The target is a cold shock domain-containing protein from Piscirickettsiaceae.

Target sequence: MKNMKFQGKVLNWNDEKGFGFVEPNGGGKRAFVHIKAFKPRSRRPVNGEIIVYELVQDNNNRYKAENIQFARDARHLKKRSQAKKRQSLG

Starting nanobody, numbered sequentially like the target: QVQLVESGGALVQPGGSLRLSCAASGFAVSERIMRWYRQAPGKEREWVAGMTADGALASYEDSVKGRFTISRDDARNTVYLQMNSLKPEDTAVYYCNVNLNRDYWGQGTQVTVSS

Modelled complex:
């Protein structure tokens, strides 16, 4: 099931504690980012890195990012899937 | 008591336009992420559009980008979905959604796009 998605830049990443924030492209309220929300979890984020994420709001009206992918990795996974599809057709 | 009431669904010709409304009560639309979903016969309910609580950002499913616009009127506590350049594949029941302690849905409004 497709869900509401945004793209934005990682900010204030605390690598020791495994969290930071994302500033959405186009402005607006930042969302909390936890390392456990990355799918797939392939590497640790750094400040300034672009992520694609689902936006949710908790019971205290705070924004959280879920099902997070790095924008680079999302493009990489897409290329790999297309190459696999072409091989199976051959 | 949380309530969402959708309206504005109709039968329209391909290329036509409609504006759906979602009247909310029991919470302020300005405090929560508001979403539109749709469900065609025999299909799963799918997300269509959403708006952040501060109204600064909206996001759309790829097939409706450039054709649909989510908006809201905080004074009327109402969310809208402007649907332009309608296609037969847009035929569905459209639902307004908010998540508070759980997901709340309206009863839906039928949009039918047919010659």
């Amino acid at each position: 099931m497709k869900n509401m998605k945004f793209q934005g830049k990682v900010l204030n990443w605390n690598d020791e504690k495994g969290f930071g924030f994302v500033e959405p492209n186009g402005g607006g309220k930042r969302a909390f980012v936890h390392i456990k929300a990355f799918k797939p979890r392939s590497r640790r984020p750094v400040n300034g890195e672009i992520i694609v994420y689902e936006l949710v709001q908790d019971n205290n009206n705070r924004y959280k990012a879920e099902n997070i992918q790095f924008a680079r990795d999302a493009r990489h996974l897409k290329k790999r899937s297309q190459a696999k599809k072409r091989q199976s057709l051959g | 008591q949380v309530q969402l009431v959708e309206s504005g669904g109709a039968l329209v010709q391909p290329g036509g336009s409609l504006r759906l409304s979602c009247a909310a009560s029991g919470f302020a639309v300005s405090e929560r992420i508001m979403r539109w979903y749709r469900q065609a016969p025999g299909k799963e309910r799918e997300w269509v559009a959403g708006m952040t609580a501060d109204g600064a950002l909206a996001s759309y499913e790829d097939s409706v980008k450039g054709r649909f616009t989510i908006s809201r009127d905080d004074a009327r506590n109402t969310v809208y979905l402007q649907m332009n350049s309608l296609k037969p594949e847009d035929t569905a029941v459209y639902y307004c959604n908010v998540n508070l302690n759980r997901d709340y849905w309206g009863q839906g409004t039928q949009v039918t796009v047919s010659s």

All structures and binding effects are predicted in silico, not measured.

Round 1 tests D54I/L57I in the nanobody's CDR2. D54 grazes target G28, K29 and Y63, while L57 packs against target F6, P24, G26 and G27. Predicted target engagement is sharply reduced relative to the starting design, which remains the current lead. No reliable pose emerges. Isoleucine branches close to the backbone and may fit poorly at either site.

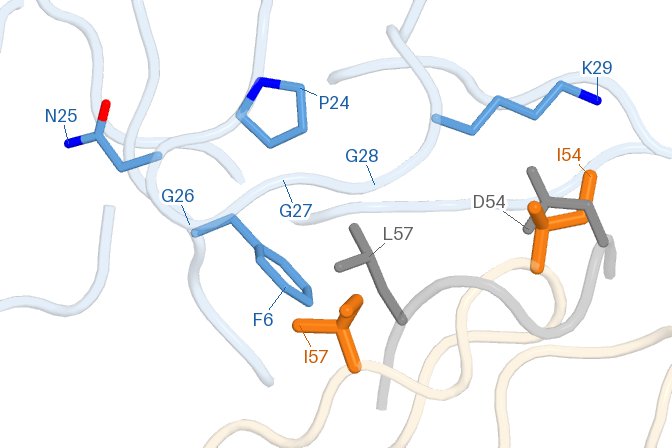
D54I/L57I near target F6, P24 and G26 to K29, with old side chains gray, new ones orange and target residues blue. Only one of the repeated predictions is pictured each time, with dashes for its possible hydrogen bonds; the text goes by what most predictions agree on, which may be fewer bonds.

Round 2 tests G50R/L100F. G50 in CDR2 lightly contacts target M4, and L100 in CDR3 brushes target N59. Predicted binding after these edits is reduced, and the pose is uncertain. Arginine may find too little room where glycine sits, although the phenylalanine could also be responsible.

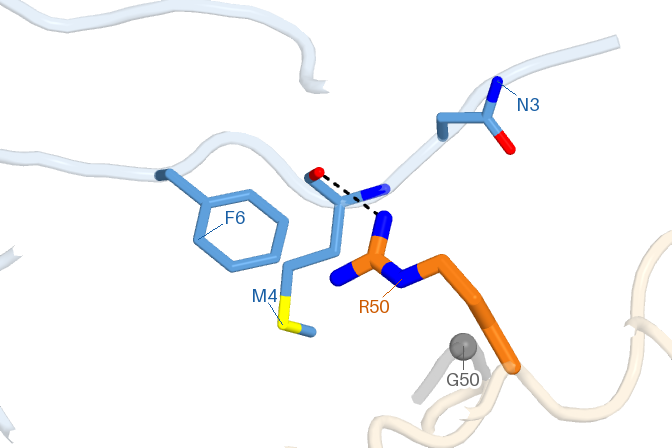
G50R near target N3, M4 and F6.

Round 3 tests I33L/L57Y. I33 in CDR1 nestles among target M4, L55, V56, Q57 and Y63, its backbone hydrogen-bonding to target Q57. L57 lies against target F6 and the neighboring loop. The bottom line is much poorer predicted binding, without a dependable pose. Altered branching at 33 or a bulky ring at 57 could spoil the fit.

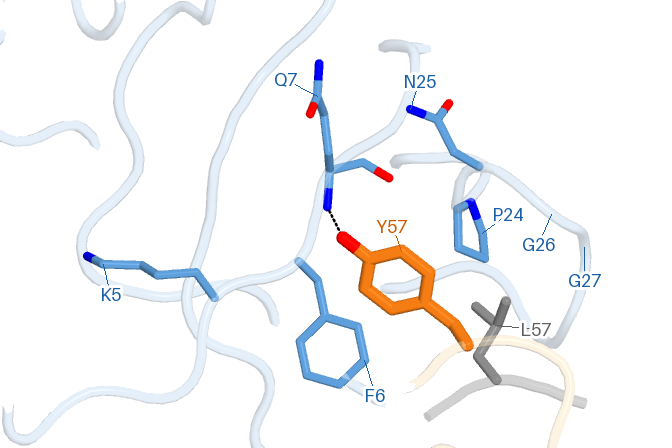
L57Y near target F6, P24 and G26.

Round 4 tests I33F/N99D, changing the same CDR1 contact and a CDR3 residue that only skims target Q57. Relative to the current lead, the pair is predicted to strongly disfavor complex formation. The binder cannot be placed confidently. Phenylalanine may crowd the site around 33, though the added charge at 99 could contribute.

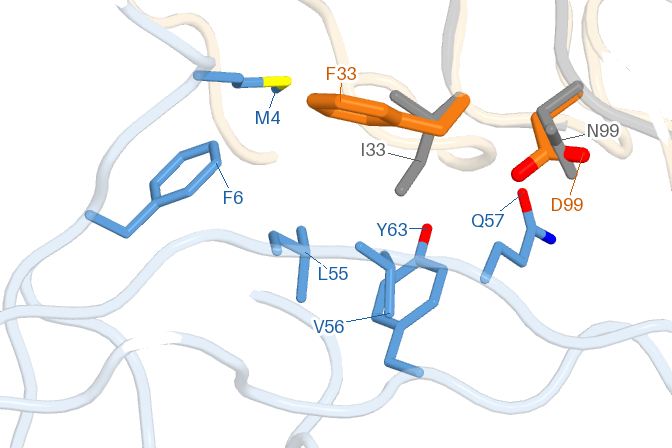
I33F/N99D overlaid on the earlier pose, near target M4, L55, Q57 and Y63.

Round 5 tests R35K/M51I. R35 in CDR1 hydrogen-bonds to the backbone of target L55, and M51 in CDR2 grazes target M4. These edits are expected to strengthen the complex, and both enter the current lead. K35 bonds to target N3 instead, while I51 stays marginal. Lysine may suit the target's N-terminal segment, or isoleucine may brace CDR2; their effects are not separated.

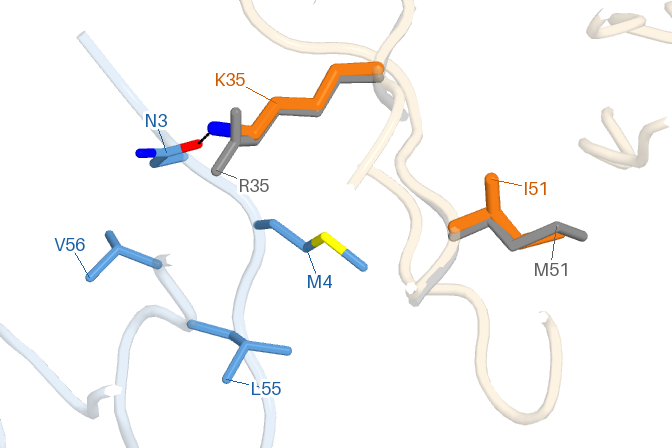
R35K/M51I near target N3, M4, L55 and V56.

Round 6 tests I33F/S59A. I33 occupies the site beside target L55 and Y63. S59 in CDR2 rests on target M4 and F6 and hydrogen-bonds to the backbone of target K5. Predicted engagement falls far below that of the current lead, with no trustworthy pose. A repeated setback with F33 suggests crowding, but alanine also removes the hydroxyl at 59.

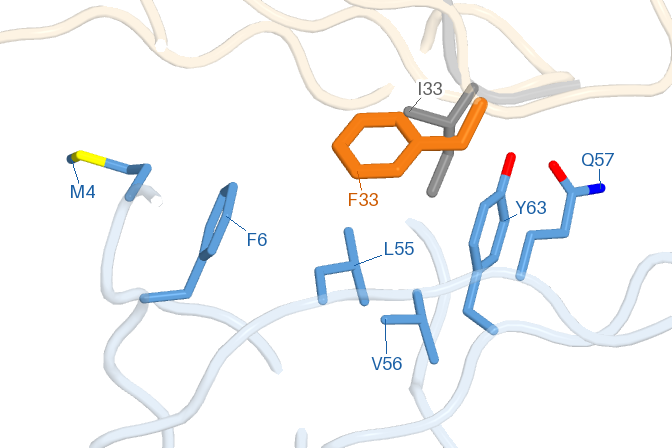
I33F near target M4, L55, V56 and Y63.

Round 7 tests L57K/L100M, replacing the leucine against target F6, P24, G26 and G27 and the one brushing target N59. Predicted binding after these edits is improved, and both are carried forward. K57 still packs on target F6 and P24 and adds hydrogen bonds to the backbone of target N25 and G27. M100 makes no lasting contact. Lysine plausibly supplies a nonpolar stem while its amine reaches the loop, although an indirect effect of M100 remains possible.

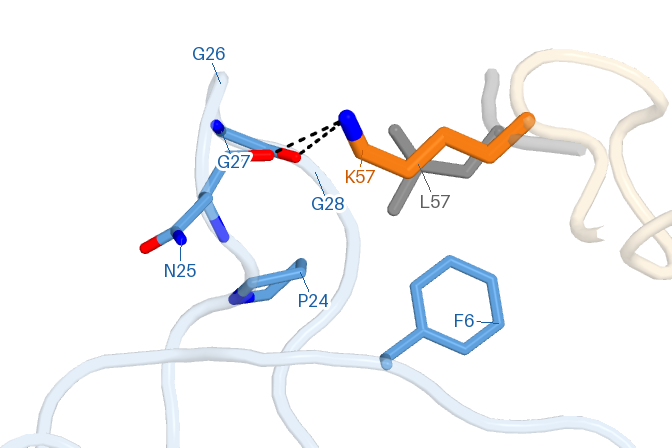
L57K near target F6, P24, N25 and G27.

Round 8 tests I33H/K57L. I33 contacts target M4, L55 to Q57 and Y63, while K57 spans target F6, P24 and the N25 and G27 backbone. The bottom line is improved predicted binding, and this variant becomes the current lead. H33 retains isoleucine's contacts and adds a hydrogen bond to the backbone of target V56. L57 keeps the packing but gives up lysine's bonds. Binder T52 and D54 gain contacts with target Y63, while binder R32, Y37 and S59 lose or exchange some of theirs. Histidine may help by combining compact packing with a polar bond, but it is not tested alone.

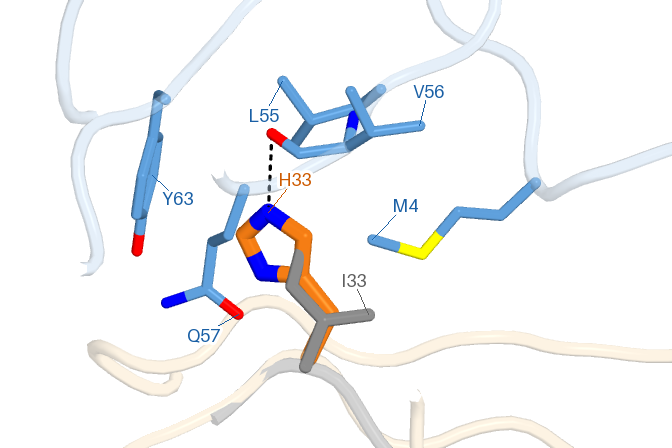
I33H near target M4, L55, V56, Q57 and Y63.

Round 9 tests I51M/D54S. I51 scarcely reaches target M4, whereas D54 hydrogen-bonds to target Y63 through both backbone and side chain. The pair is predicted to strongly disfavor complex formation relative to the current lead. M51 remains marginal, and S54 keeps only the backbone bond. Binder H33, K35 and T52 lose some packing, despite new hydrogen bonds elsewhere. Losing the carboxylate may loosen CDR2, as might the return to methionine.

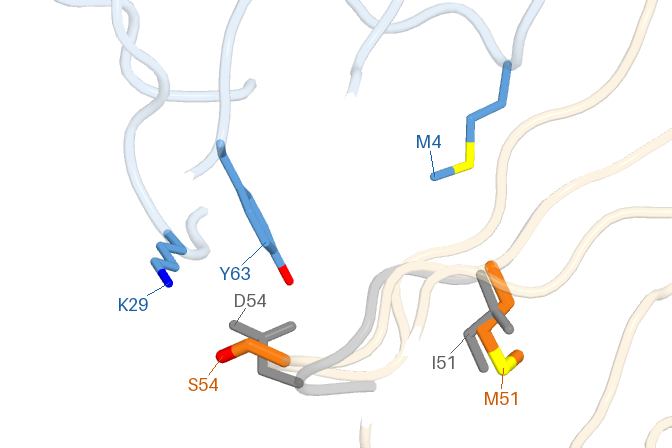
I51M/D54S near target M4, K29 and Y63.

Round 10 tests H33W/K35S. H33 fills the site beside target V56 and Y63, and K35 bonds to target N3 while leaning on target M4. These edits are expected to weaken the complex greatly, and no clear pose results. Tryptophan is probably too large, and serine may be too short to replace lysine.

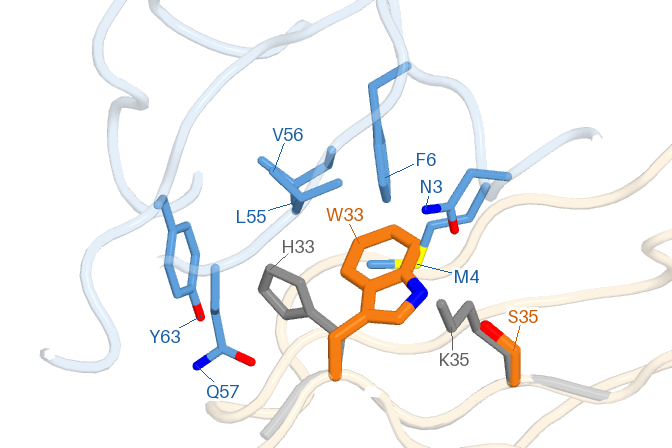
H33W/K35S overlaid on the earlier pose, near target N3, M4, V56 and Y63.

Round 11 tests T52S/N101D. T52 in CDR2 packs against target F6 and Y63, while N101 in CDR3 skims target N59. Predicted engagement is far lower than for the current lead, and the pose is unresolved. The threonine methyl group may matter against these aromatic rings, or a negative charge at 101 may be unfavorable.

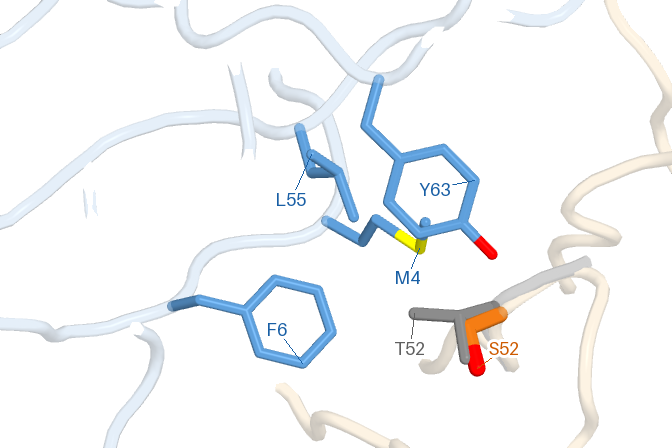
T52S overlaid on the earlier pose, near target M4, F6, L55 and Y63.

Round 12 tests D54N/S59G. D54 hydrogen-bonds to target Y63, and S59 bonds to the target K5 backbone while resting on target F6. Predicted binding after these edits is greatly reduced. N54 retains only its backbone bond, while G59 loses the K5 bond and hardly reaches F6. Binder R32 shifts its bond with target Q57 to that residue's backbone. The lost polar contacts at 54 and 59 offer a likely explanation.

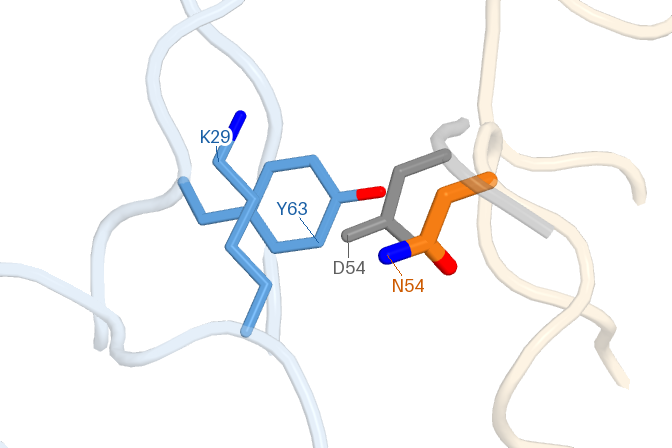
D54N near target K29 and Y63.

Round 13 tests E31G/R32L in CDR1. The E31 backbone bonds to target Q57. R32 packs on that glutamine and hydrogen-bonds to target Q57, N61 and the D58 backbone. The bottom line is much poorer predicted binding, with no credible pose. Leucine cannot make arginine's side-chain hydrogen bonds, and glycine may leave the loop too flexible.

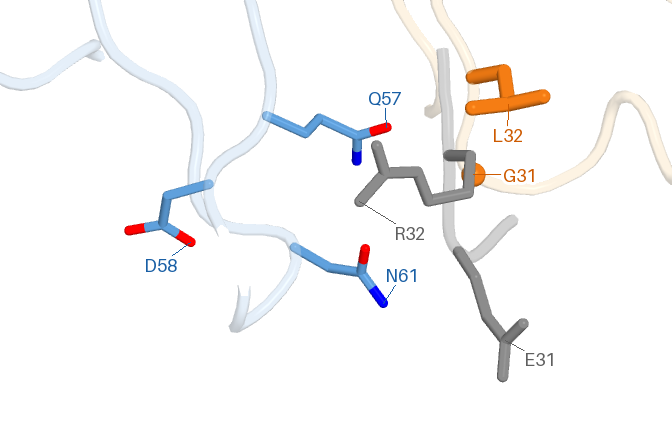
E31G/R32L near target Q57, D58 and N61.

Round 14 tests H33N/A53I. H33 packs in its site and bonds to the target V56 backbone, while A53 in CDR2 touches target Y63 and bonds to it through the backbone. The pair is predicted to strongly disfavor complex formation, and placement is uncertain. Asparagine may underfill the histidine site, while isoleucine may crowd the tyrosine.

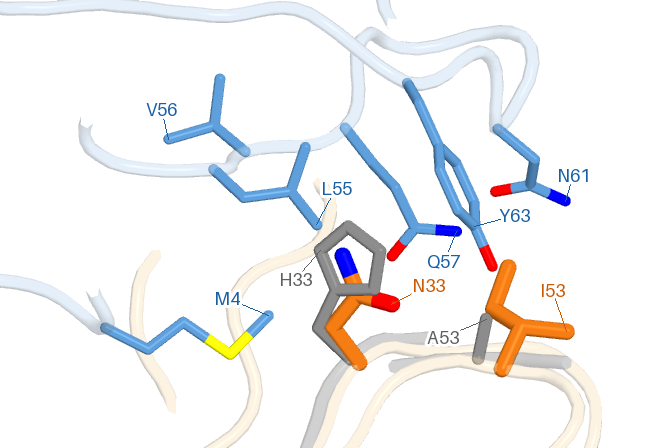
H33N/A53I overlaid on the earlier pose, near target V56, Q57, N61 and Y63.

Round 15 tests K35V/L57N. K35 contacts target N3 and M4, and L57 covers target F6 and P24. These edits are expected to weaken the complex severely, leaving no reliable pose. Valine lacks lysine's reach and amine, and asparagine is probably too polar for the surface that leucine covers.

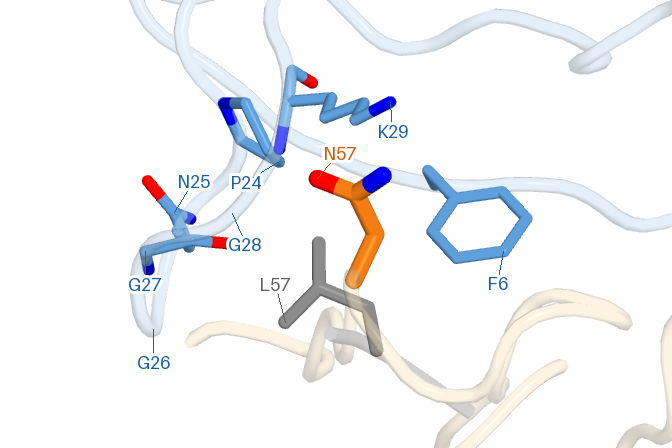
L57N near target F6, P24 and N25 to K29.

Round 16 tests K35R/L57M, again changing the contacts with target N3 and M4 and with target F6 and P24. Predicted engagement is comparable to that of the current lead, which is retained. R35 packs against and bonds to target N3 and also bonds to the target L55 backbone. M57 preserves leucine's packing. Both edits conserve the side chain's character, which likely explains the tolerance and cautions against crediting round 5 to lysine alone.

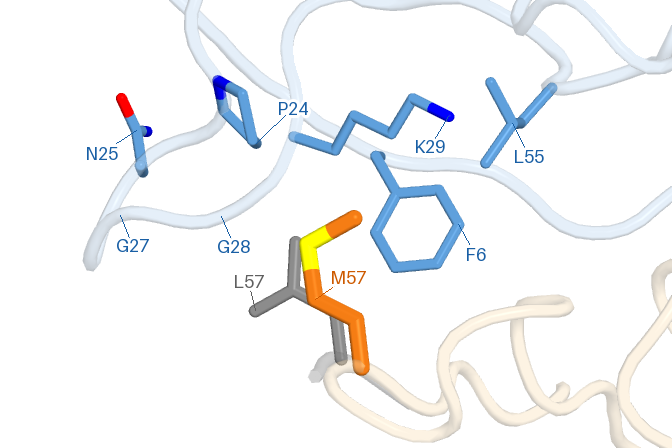
L57M near target F6, P24 and N25.

The best design overall comes from round 8 and carries I33H/R35K/M51I/L100M, with leucine restored at 57. Its interface is modelled with confidence, and it is predicted to bind far better than the starting nanobody.

Final sequence: QVQLVESGGALVQPGGSLRLSCAASGFAVSERHMKWYRQAPGKEREWVAGITADGALASYEDSVKGRFTISRDDARNTVYLQMNSLKPEDTAVYYCNVNMNRDYWGQGTQVTVSS

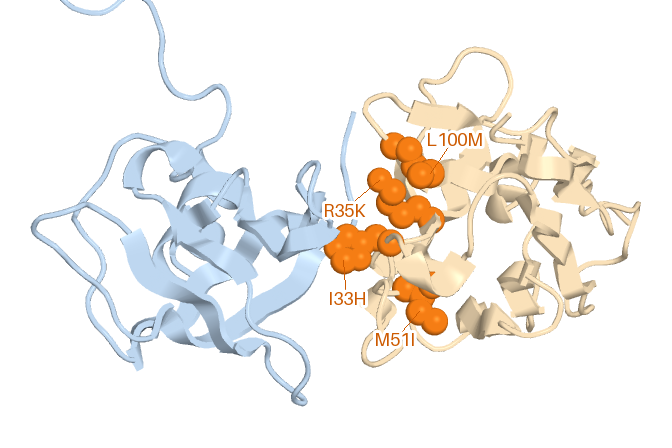
The final complex, with the target pale blue, the binder pale orange and side chains differing from the start as orange spheres.

The predictions favor an interface carried by CDR1 and CDR2, with binder framework residues Y37, R45, W47 and W105 covering the target's N-terminus and CDR3 making little contact. Because all edits come in pairs, preferences at single positions remain inferences.

In CDR1, they favor arginine at 32 for the polar patch around target Q57 and N61, and histidine at 33, with isoleucine also workable, for packing near target L55 and Y63. Position 35 suits a long basic side chain that reaches target N3. In CDR2, they favor isoleucine at 51; threonine, alanine and aspartate at 52 to 54, around target Y63; and serine at 59 for the target K5 backbone. Position 57 accepts leucine, methionine or lysine, each offering a flexible nonpolar stretch to target F6 and P24.

The predictions argue against phenylalanine, tryptophan, leucine or asparagine at 33, short side chains at 35, bulk at 50 or 53, and isoleucine, tyrosine or asparagine at 57. They also discourage giving up the hydrogen-bonding side chains of binder R32, D54 and S59.